A binder for this site on an AsnC family transcriptional regulator from Rhodobacterales faces a mixed chemical problem. Acidic and basic side chains lie right beside leucine, phenylalanine and tyrosine, so greasy patches must be covered without stranding the neighboring charges away from water.

The target sequence: MRCVFVNIRCKPGTSYKVAEDIALREFHSELYSTSGPFDLLLKLYISDKDDVGKFINENLLQIPNIERTETTLTFKAF

The starting antibody Fv: VH: EVQLQQSGAELVRPGALVKLSCKASGFTITDYSMHWVKQRPEQGLEWIGWIHAGSGRTIYDPRFRGKASITADTSSNTAYLQLSSLTSEDAAVYYCATLRLSYDNPKAYWGQGTTLTVSA VL: DIQMTQSPSSLFASLGGKVTITCKASQDVYSYLAWFQHKPGKGPRLLIHYADVLAPGIPSRFSGSGSGRDYSFSISNLEPEDIATYYCLQAVKGRTFGGGTKLEIK

Modelled complex:
Amino acid sequence: MRCVFVNIRCKPGTSYKVAEDIALREFHSELYSTSGPFDLLLKLYISDKDDVGKFINENLLQIPNIERTETTLTFKAF
Amino acid sequence: EVQLQQSGAELVRPGALVKLSCKASGFTITDYSMHWVKQRPEQGLEWIGWIHAGSGRTIYDPRFRGKASITADTSSNTAYLQLSSLTSEDAAVYYCATLRLSYDNPKAYWGQGTTLTVSA
Amino acid sequence: DIQMTQSPSSLFASLGGKVTITCKASQDVYSYLAWFQHKPGKGPRLLIHYADVLAPGIPSRFSGSGSGRDYSFSISNLEPEDIATYYCLQAVKGRTFGGGTKLEIK
């Protein structure tokens, strides 16, 4: 089981609408609005048996108004 | 303590409309999606749809579009299921639930169920 | 829409024995798969979430496994309280229950 963080950049003015669409899906662990070059930070868990890229493509990138994502895989929690 | 308290049993006539309620305590319904589930004898559990009470957004299983309408009242912390044009196929036990099934913080709480009977 | 095919529809088993129930999804559900126990007159009870994680307070004789489209659920050391109907539920895209498995214990 792997913890994954996804930074999400949304079309201008749409970040809270995107956040509502993600929250409705309820597959996420945590979701935050953020400052800086991205608008949202998503925490989720993906099994080592599953394709992270395919999951993101099929379940996240299909949400309207997402311009791009940047996925950070993690190895160890302290 | 988390509790979902559903309204009492209903006896209604064919063609009528009914509105079932589900009051949450121990959490705020704006934090989670509220789901409705139908259970007929021998048919198992059927997911009807959900509402995100904070945004008012709803999604329905296609089999229940035009039949079911899910709403929420955040001031009373209550979700509702409205069923229209009732037939014998709508007679069932109806559950409200949270069904957030994330890895690290699942929220699967269920109401006690509401029995709906449809008879002439 | 994601369809869930649960097998078998019913089971008979002996006390102290073991049973296994399977669910197959029409597409990948990425381990967003839960198992519920349902007894008449009560709301369902969560046993397993995320394919193989025990819910709080659930004894370790319940277990889950699987990935992708193919998932399994087992109960070992069967007890009389395990008489119930069991359902899988996918939770990646909306929610879809399997058809259920009625468990009877002799």

Every structure here, and every gain, loss or tie, is computed rather than measured. Numbering runs sequentially along each chain. Binder residues are marked heavy or light, and unmarked residues belong to the target. Each variant is built on the best design so far and compared with it.

Does heavy S33L + light Y30F help, hurt or make no difference? Heavy Ser33 hydrogen-bonds to Glu26. Light Tyr30 rests on Asp50 and Phe55 and hydrogen-bonds to Glu58.

Prediction: It helps, and both mutations stay. The leucine packs against Leu24 and Glu26, keeping the backbone hydrogen bond, while the phenylalanine gives up Glu58 and adds Lys54. Heavy Arg57 also gains a salt bridge to Glu20. Extra nonpolar contact may outweigh the lost side-chain hydrogen bonds.

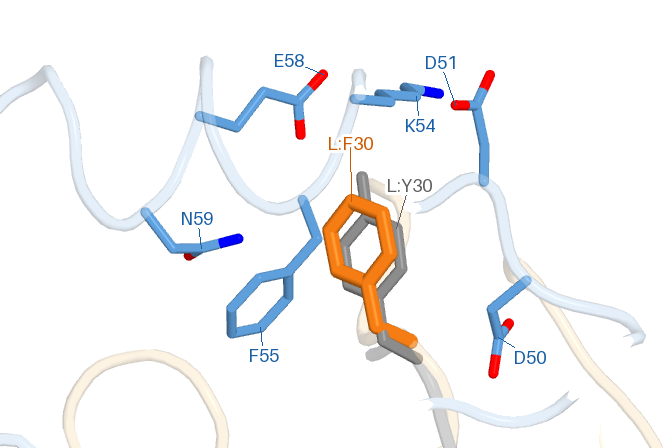
Light Y30F near Lys54, Phe55 and Glu58, with the old side chain gray, the new one orange and target residues blue. Each close-up shows one of several predicted models, with close polar atoms joined by dashes; only those that persist from model to model count as bonds in the text.

What does heavy Y103L + D104N do to the strength of the complex? Heavy Tyr103 lies against Met1 and Tyr45, and heavy Asp104 touches Tyr45 and hydrogen-bonds to Ser29.

Prediction: It weakens the complex. The leucine keeps both neighbors and the asparagine keeps the hydrogen bond, but the latter leaves Tyr45. Poorer coverage of that ring could be responsible.

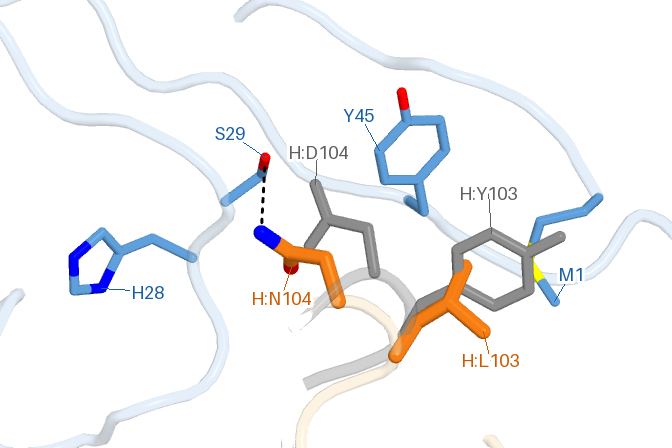
Heavy Y103L + D104N beside Met1, Ser29 and Tyr45.

How does light S31H + Y50W affect affinity? Light Ser31 hydrogen-bonds to Asp50. Light Tyr50 touches Met1 and hydrogen-bonds to the backbone of Tyr45 and Ser47.

Prediction: There is no discernible effect, and neither mutation is kept. The histidine preserves the Asp50 bond and reaches Ser47. The tryptophan lies on Met1 and Tyr45 without the backbone bonds, so added packing may simply offset lost polar contacts.

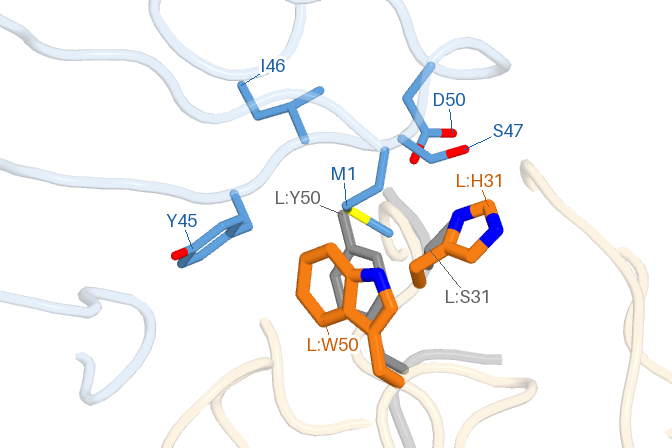
Light S31H + Y50W near Met1, Tyr45, Ser47 and Asp50.

Is heavy R57S + light S31K helpful, harmful or neutral? Heavy Arg57 forms salt bridges with Glu20 and Asp21 and leans on Leu24, while light Ser31 bonds to Asp50.

Prediction: It is very harmful. The new serine manages only a hydrogen bond to Glu20, and the lysine hardly reaches Asp50. Losing the arginine's charge pairing is a likely cost.

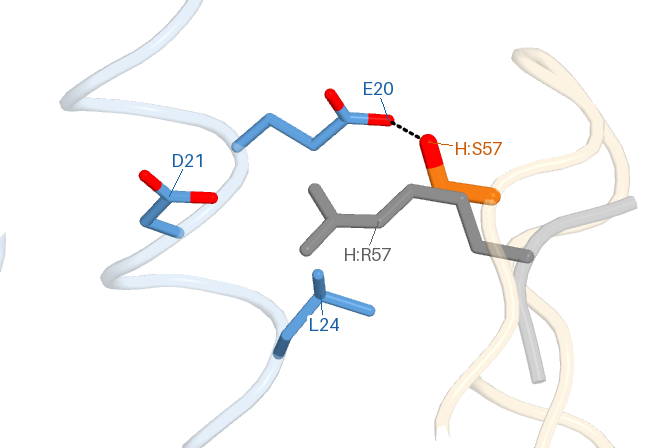
Heavy R57S beside Glu20, Asp21 and Leu24.

What happens to the complex with heavy S102A + light R95Y? Heavy Ser102 only grazes Glu26, Phe27 and His28. Light Arg95 makes a salt bridge with Glu26.

Prediction: It grows stronger, and both mutations carry forward. The alanine settles against Phe27, plausibly a better match for that ring than a hydroxyl. The tyrosine scarcely meets Glu26, so this pair of mutations can do without the salt bridge.

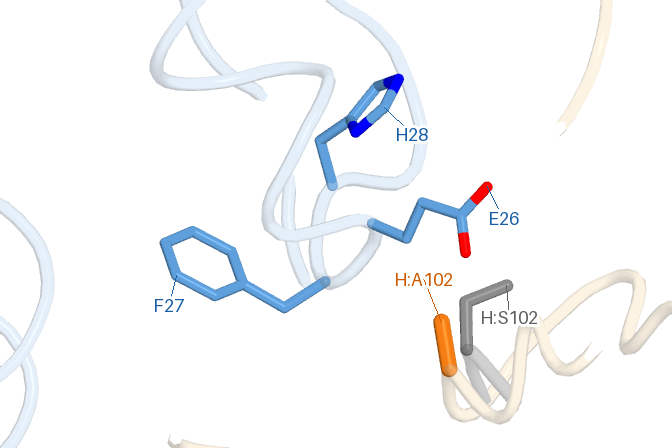
Heavy S102A near Glu26, Phe27 and His28.

What is the effect of heavy H52F + light A91S on affinity? Heavy His52 touches Glu20 and Leu24, and light Ala91 has no steady target contact.

Prediction: Affinity increases, and this becomes the best design so far. The phenylalanine rests on Leu24, the serine brushes Arg25 and Phe27, and heavy Ser55 gains a hydrogen bond to Glu20. A nonpolar ring probably suits Leu24, though either mutation could contribute.

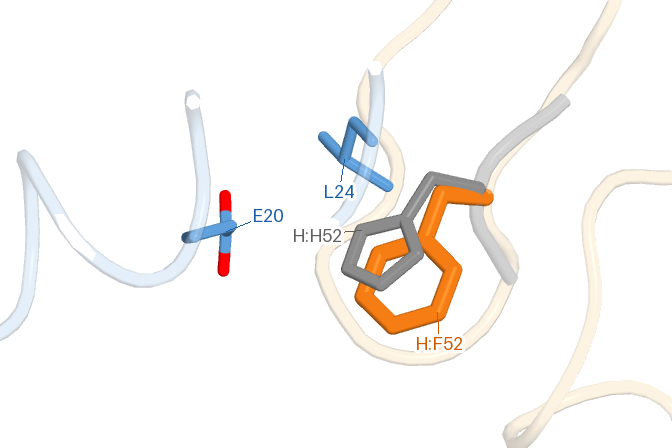
Heavy H52F beside Glu20 and Leu24.

Does heavy F52H + light Y32L help or hurt, if either? Heavy Phe52 sits on Leu24, and light Tyr32 packs against both Phe27 and Phe55.

Prediction: It hurts. The histidine still meets Leu24, but the leucine reaches only Phe27 and may be too short to span both rings. The return to histidine could share the blame.

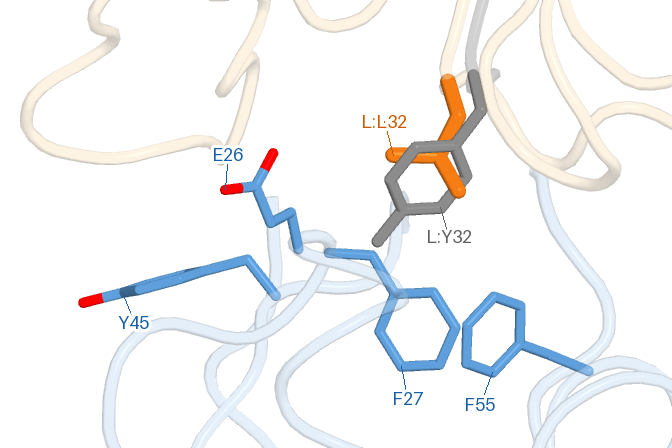
Light Y32L among Phe27, Tyr45 and Phe55.

How does the complex fare with heavy W50L + light Y32E? Heavy Trp50 covers part of Leu24, while light Tyr32 contacts the two phenylalanines.

Prediction: It is far weaker. The leucine retains Leu24, but the glutamate turns to a salt bridge with Arg25 and a hydrogen bond to the Glu26 backbone. These apparently cannot make up for lost aromatic packing and a smaller side chain on Leu24.

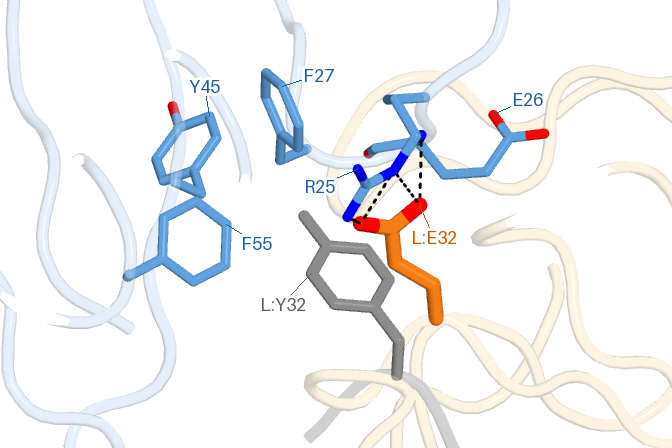
Light Y32E with Arg25, Glu26, Phe27 and Phe55.

How does affinity respond to light D28T + D52G? Light Asp28 pairs with Lys54, though it sits near the like-charged Asp50. Light Asp52 pairs with Lys49.

Prediction: Affinity decreases. The threonine makes only glancing contact and the glycine nothing steady. The two salt bridges seem to be worth more than relief from the repulsion.

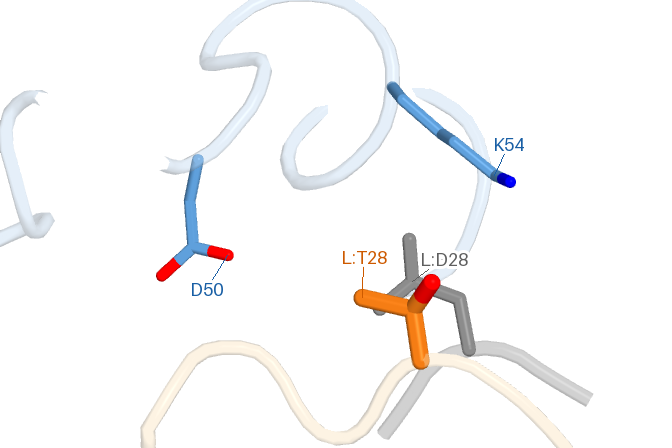
Light D28T near Asp50 and Lys54.

Is heavy L33M + light F30M a gain, a loss or a tie? Heavy Leu33 now rests on Glu26, and light Phe30 on Lys54 and Phe55.

Prediction: It is a loss. The methionines keep those partners, and the heavy one adds Leu24, so the contacts don't explain the result. Flexible chains may cost more to hold in place.

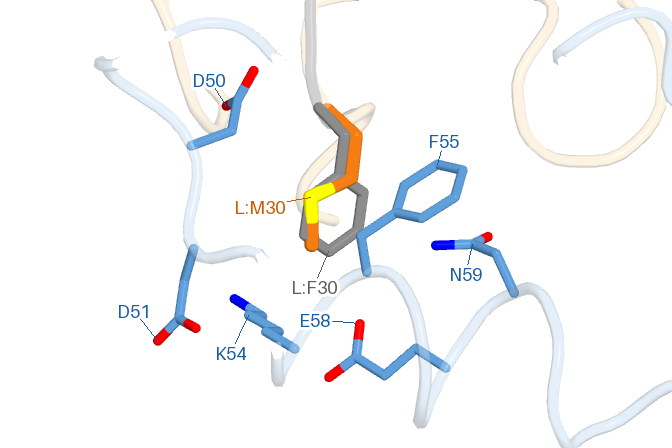
Light F30M beside Lys54 and Phe55.

What does heavy R57S + Y103K do to the complex? Heavy Arg57 engages Glu20, Asp21 and Leu24, with the positive Lys17 nearby. Heavy Tyr103 covers Met1 and Tyr45.

Prediction: It weakens it greatly. The serine has no lasting contact, while the lysine keeps the tyrosine's neighbors. Both variants lacking heavy Arg57 fall sharply, which suggests that it matters, although neither removes it alone.

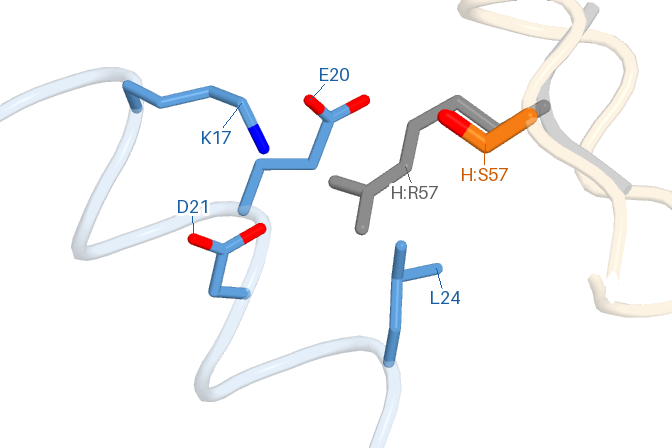
Heavy R57S near Lys17, Glu20, Asp21 and Leu24.

How does heavy F52I + R100S change affinity? Heavy Phe52 packs against Leu24, and heavy Arg100 hydrogen-bonds to the His28 backbone.

Prediction: Affinity drops steeply. The isoleucine meets Ala23 and Glu26 instead, the serine finds no steady partner, and heavy Arg57 also leaves Leu24. Uncovering Leu24 and losing the backbone bond may both count.

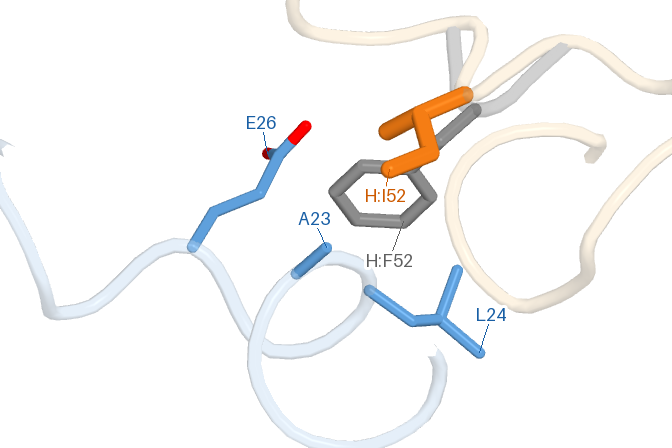
Heavy F52I near Ala23, Leu24 and Glu26, with the old binder laid onto the new pose.

Is heavy D104Y + light Y50V better, worse or the same? Heavy Asp104 bonds to Ser29 and touches Tyr45. Light Tyr50 packs on Met1 and Ser47 and bonds to the backbone of Tyr45 and Ser47.

Prediction: It is worse. The new tyrosine just skims Ser29, and the valine loses steady contact. Unlike the earlier tryptophan, valine offers no packing in exchange for the backbone bonds, which may explain part of the decline.

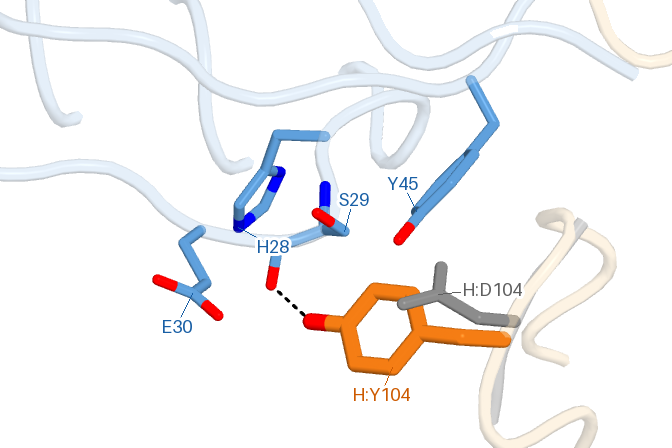
Heavy D104Y beside Ser29 and Tyr45.

How strong is the complex after heavy L33R + light Y95T? Heavy Leu33 lies against Glu26, which light Tyr95 only brushes.

Prediction: It is much weaker. The arginine forms a salt bridge with Glu26 and bonds to the Leu24 backbone, while the threonine has no steady contact. The new bonds would not suggest a loss, but burying a charge could be expensive.

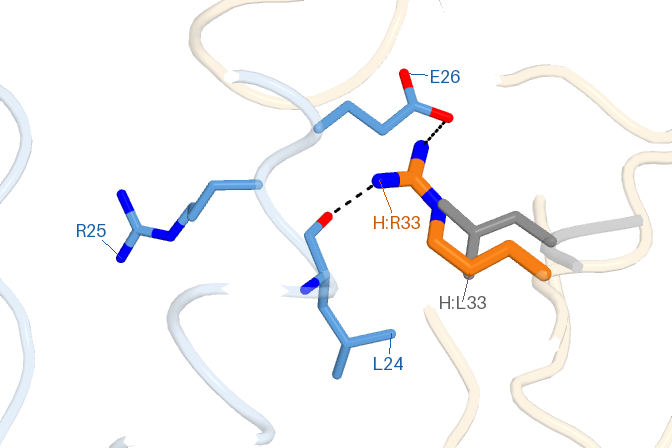
Heavy L33R with Leu24, Arg25 and Glu26.

Where does heavy R100L + light F30E leave affinity? Heavy Arg100 bonds to the His28 backbone, and light Phe30 lies across Lys54 and Phe55.

Prediction: Affinity falls a long way. No reliable pose emerges, so the new contacts are unknown. A leucine side chain cannot donate the arginine's hydrogen bond, and glutamate might be repelled by Asp50, Asp51 and Glu58.

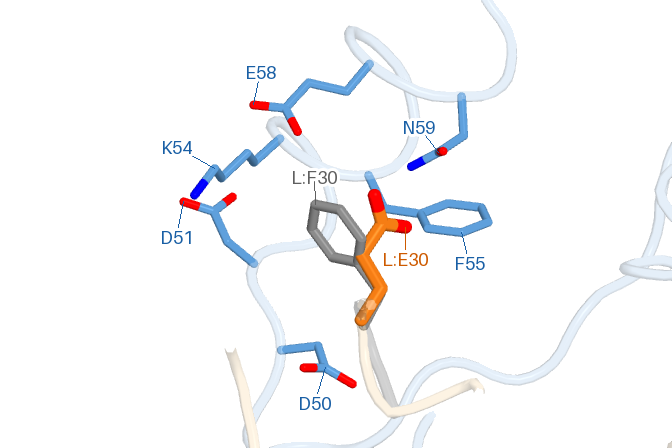
Light F30E near Asp50, Lys54, Phe55 and Glu58, with the variant laid onto the earlier design's pose.

Does heavy L33S + light Y32R help, hurt or change nothing? Heavy Leu33 packs against Glu26, and light Tyr32 against Phe27 and Phe55.

Prediction: It hurts badly. The serine hydrogen-bonds to Glu26, and the arginine touches both rings and bonds to the backbone of Phe27 and Tyr45. Despite those contacts, a charge among the rings may be costly, as may giving up the leucine.

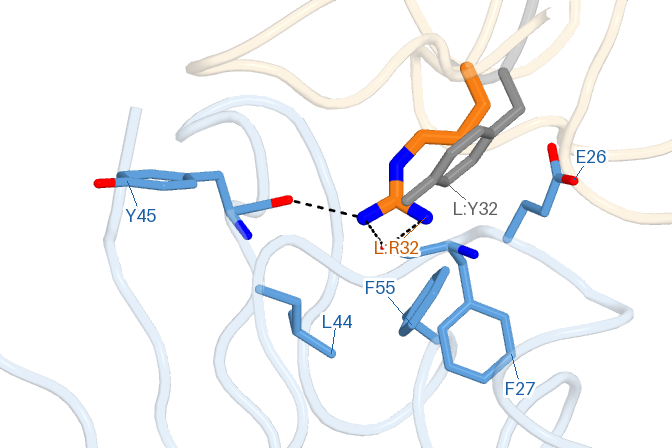
Light Y32R among Phe27, Tyr45 and Phe55.

The best design overall carries heavy S33L + H52F + S102A and light Y30F + A91S + R95Y. It is predicted to bind far better than the start, with a confidently modelled interface.

Its sequence: VH: EVQLQQSGAELVRPGALVKLSCKASGFTITDYLMHWVKQRPEQGLEWIGWIFAGSGRTIYDPRFRGKASITADTSSNTAYLQLSSLTSEDAAVYYCATLRLAYDNPKAYWGQGTTLTVSA VL: DIQMTQSPSSLFASLGGKVTITCKASQDVFSYLAWFQHKPGKGPRLLIHYADVLAPGIPSRFSGSGSGRDYSFSISNLEPEDIATYYCLQSVKGYTFGGGTKLEIK

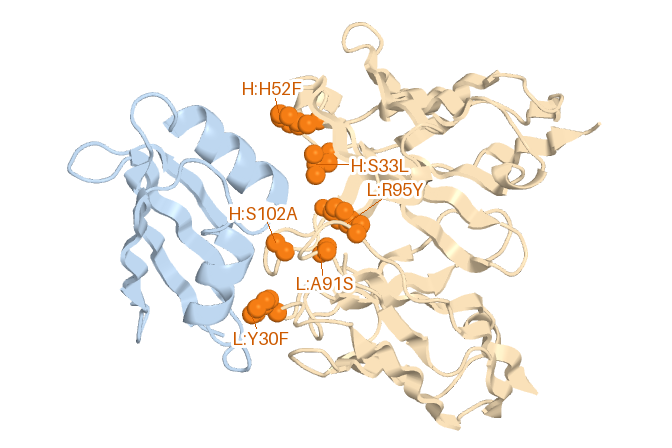
The final complex, with the target pale blue, the binder pale orange and side chains that differ from the start as orange spheres.

What does this target want? Since every variant changes two positions, individual preferences remain inferences. The predictions favor aromatic cover for its nonpolar patches: heavy Trp50 and Phe52 on Leu24, heavy Tyr103 on Met1 and Tyr45, light Phe30 on Lys54 and Phe55, and light Tyr32 across Phe27 and Phe55. Beside Glu26, they favor leucine at heavy 33.

Around that packing, they favor well-placed polar partners: heavy Arg57 for Glu20 and Asp21, light Asp28 and Asp52 for Lys54 and Lys49, and heavy Asp104 for Ser29. Heavy Arg100 and light Tyr50 supply hydrogen bonds to the target backbone, although tryptophan appears tolerable at light 50.

They argue against shortening either arginine, swapping the aromatic rings for aliphatic chains, and putting charges at heavy 33 or light 30 and 32, even where a new salt bridge can form.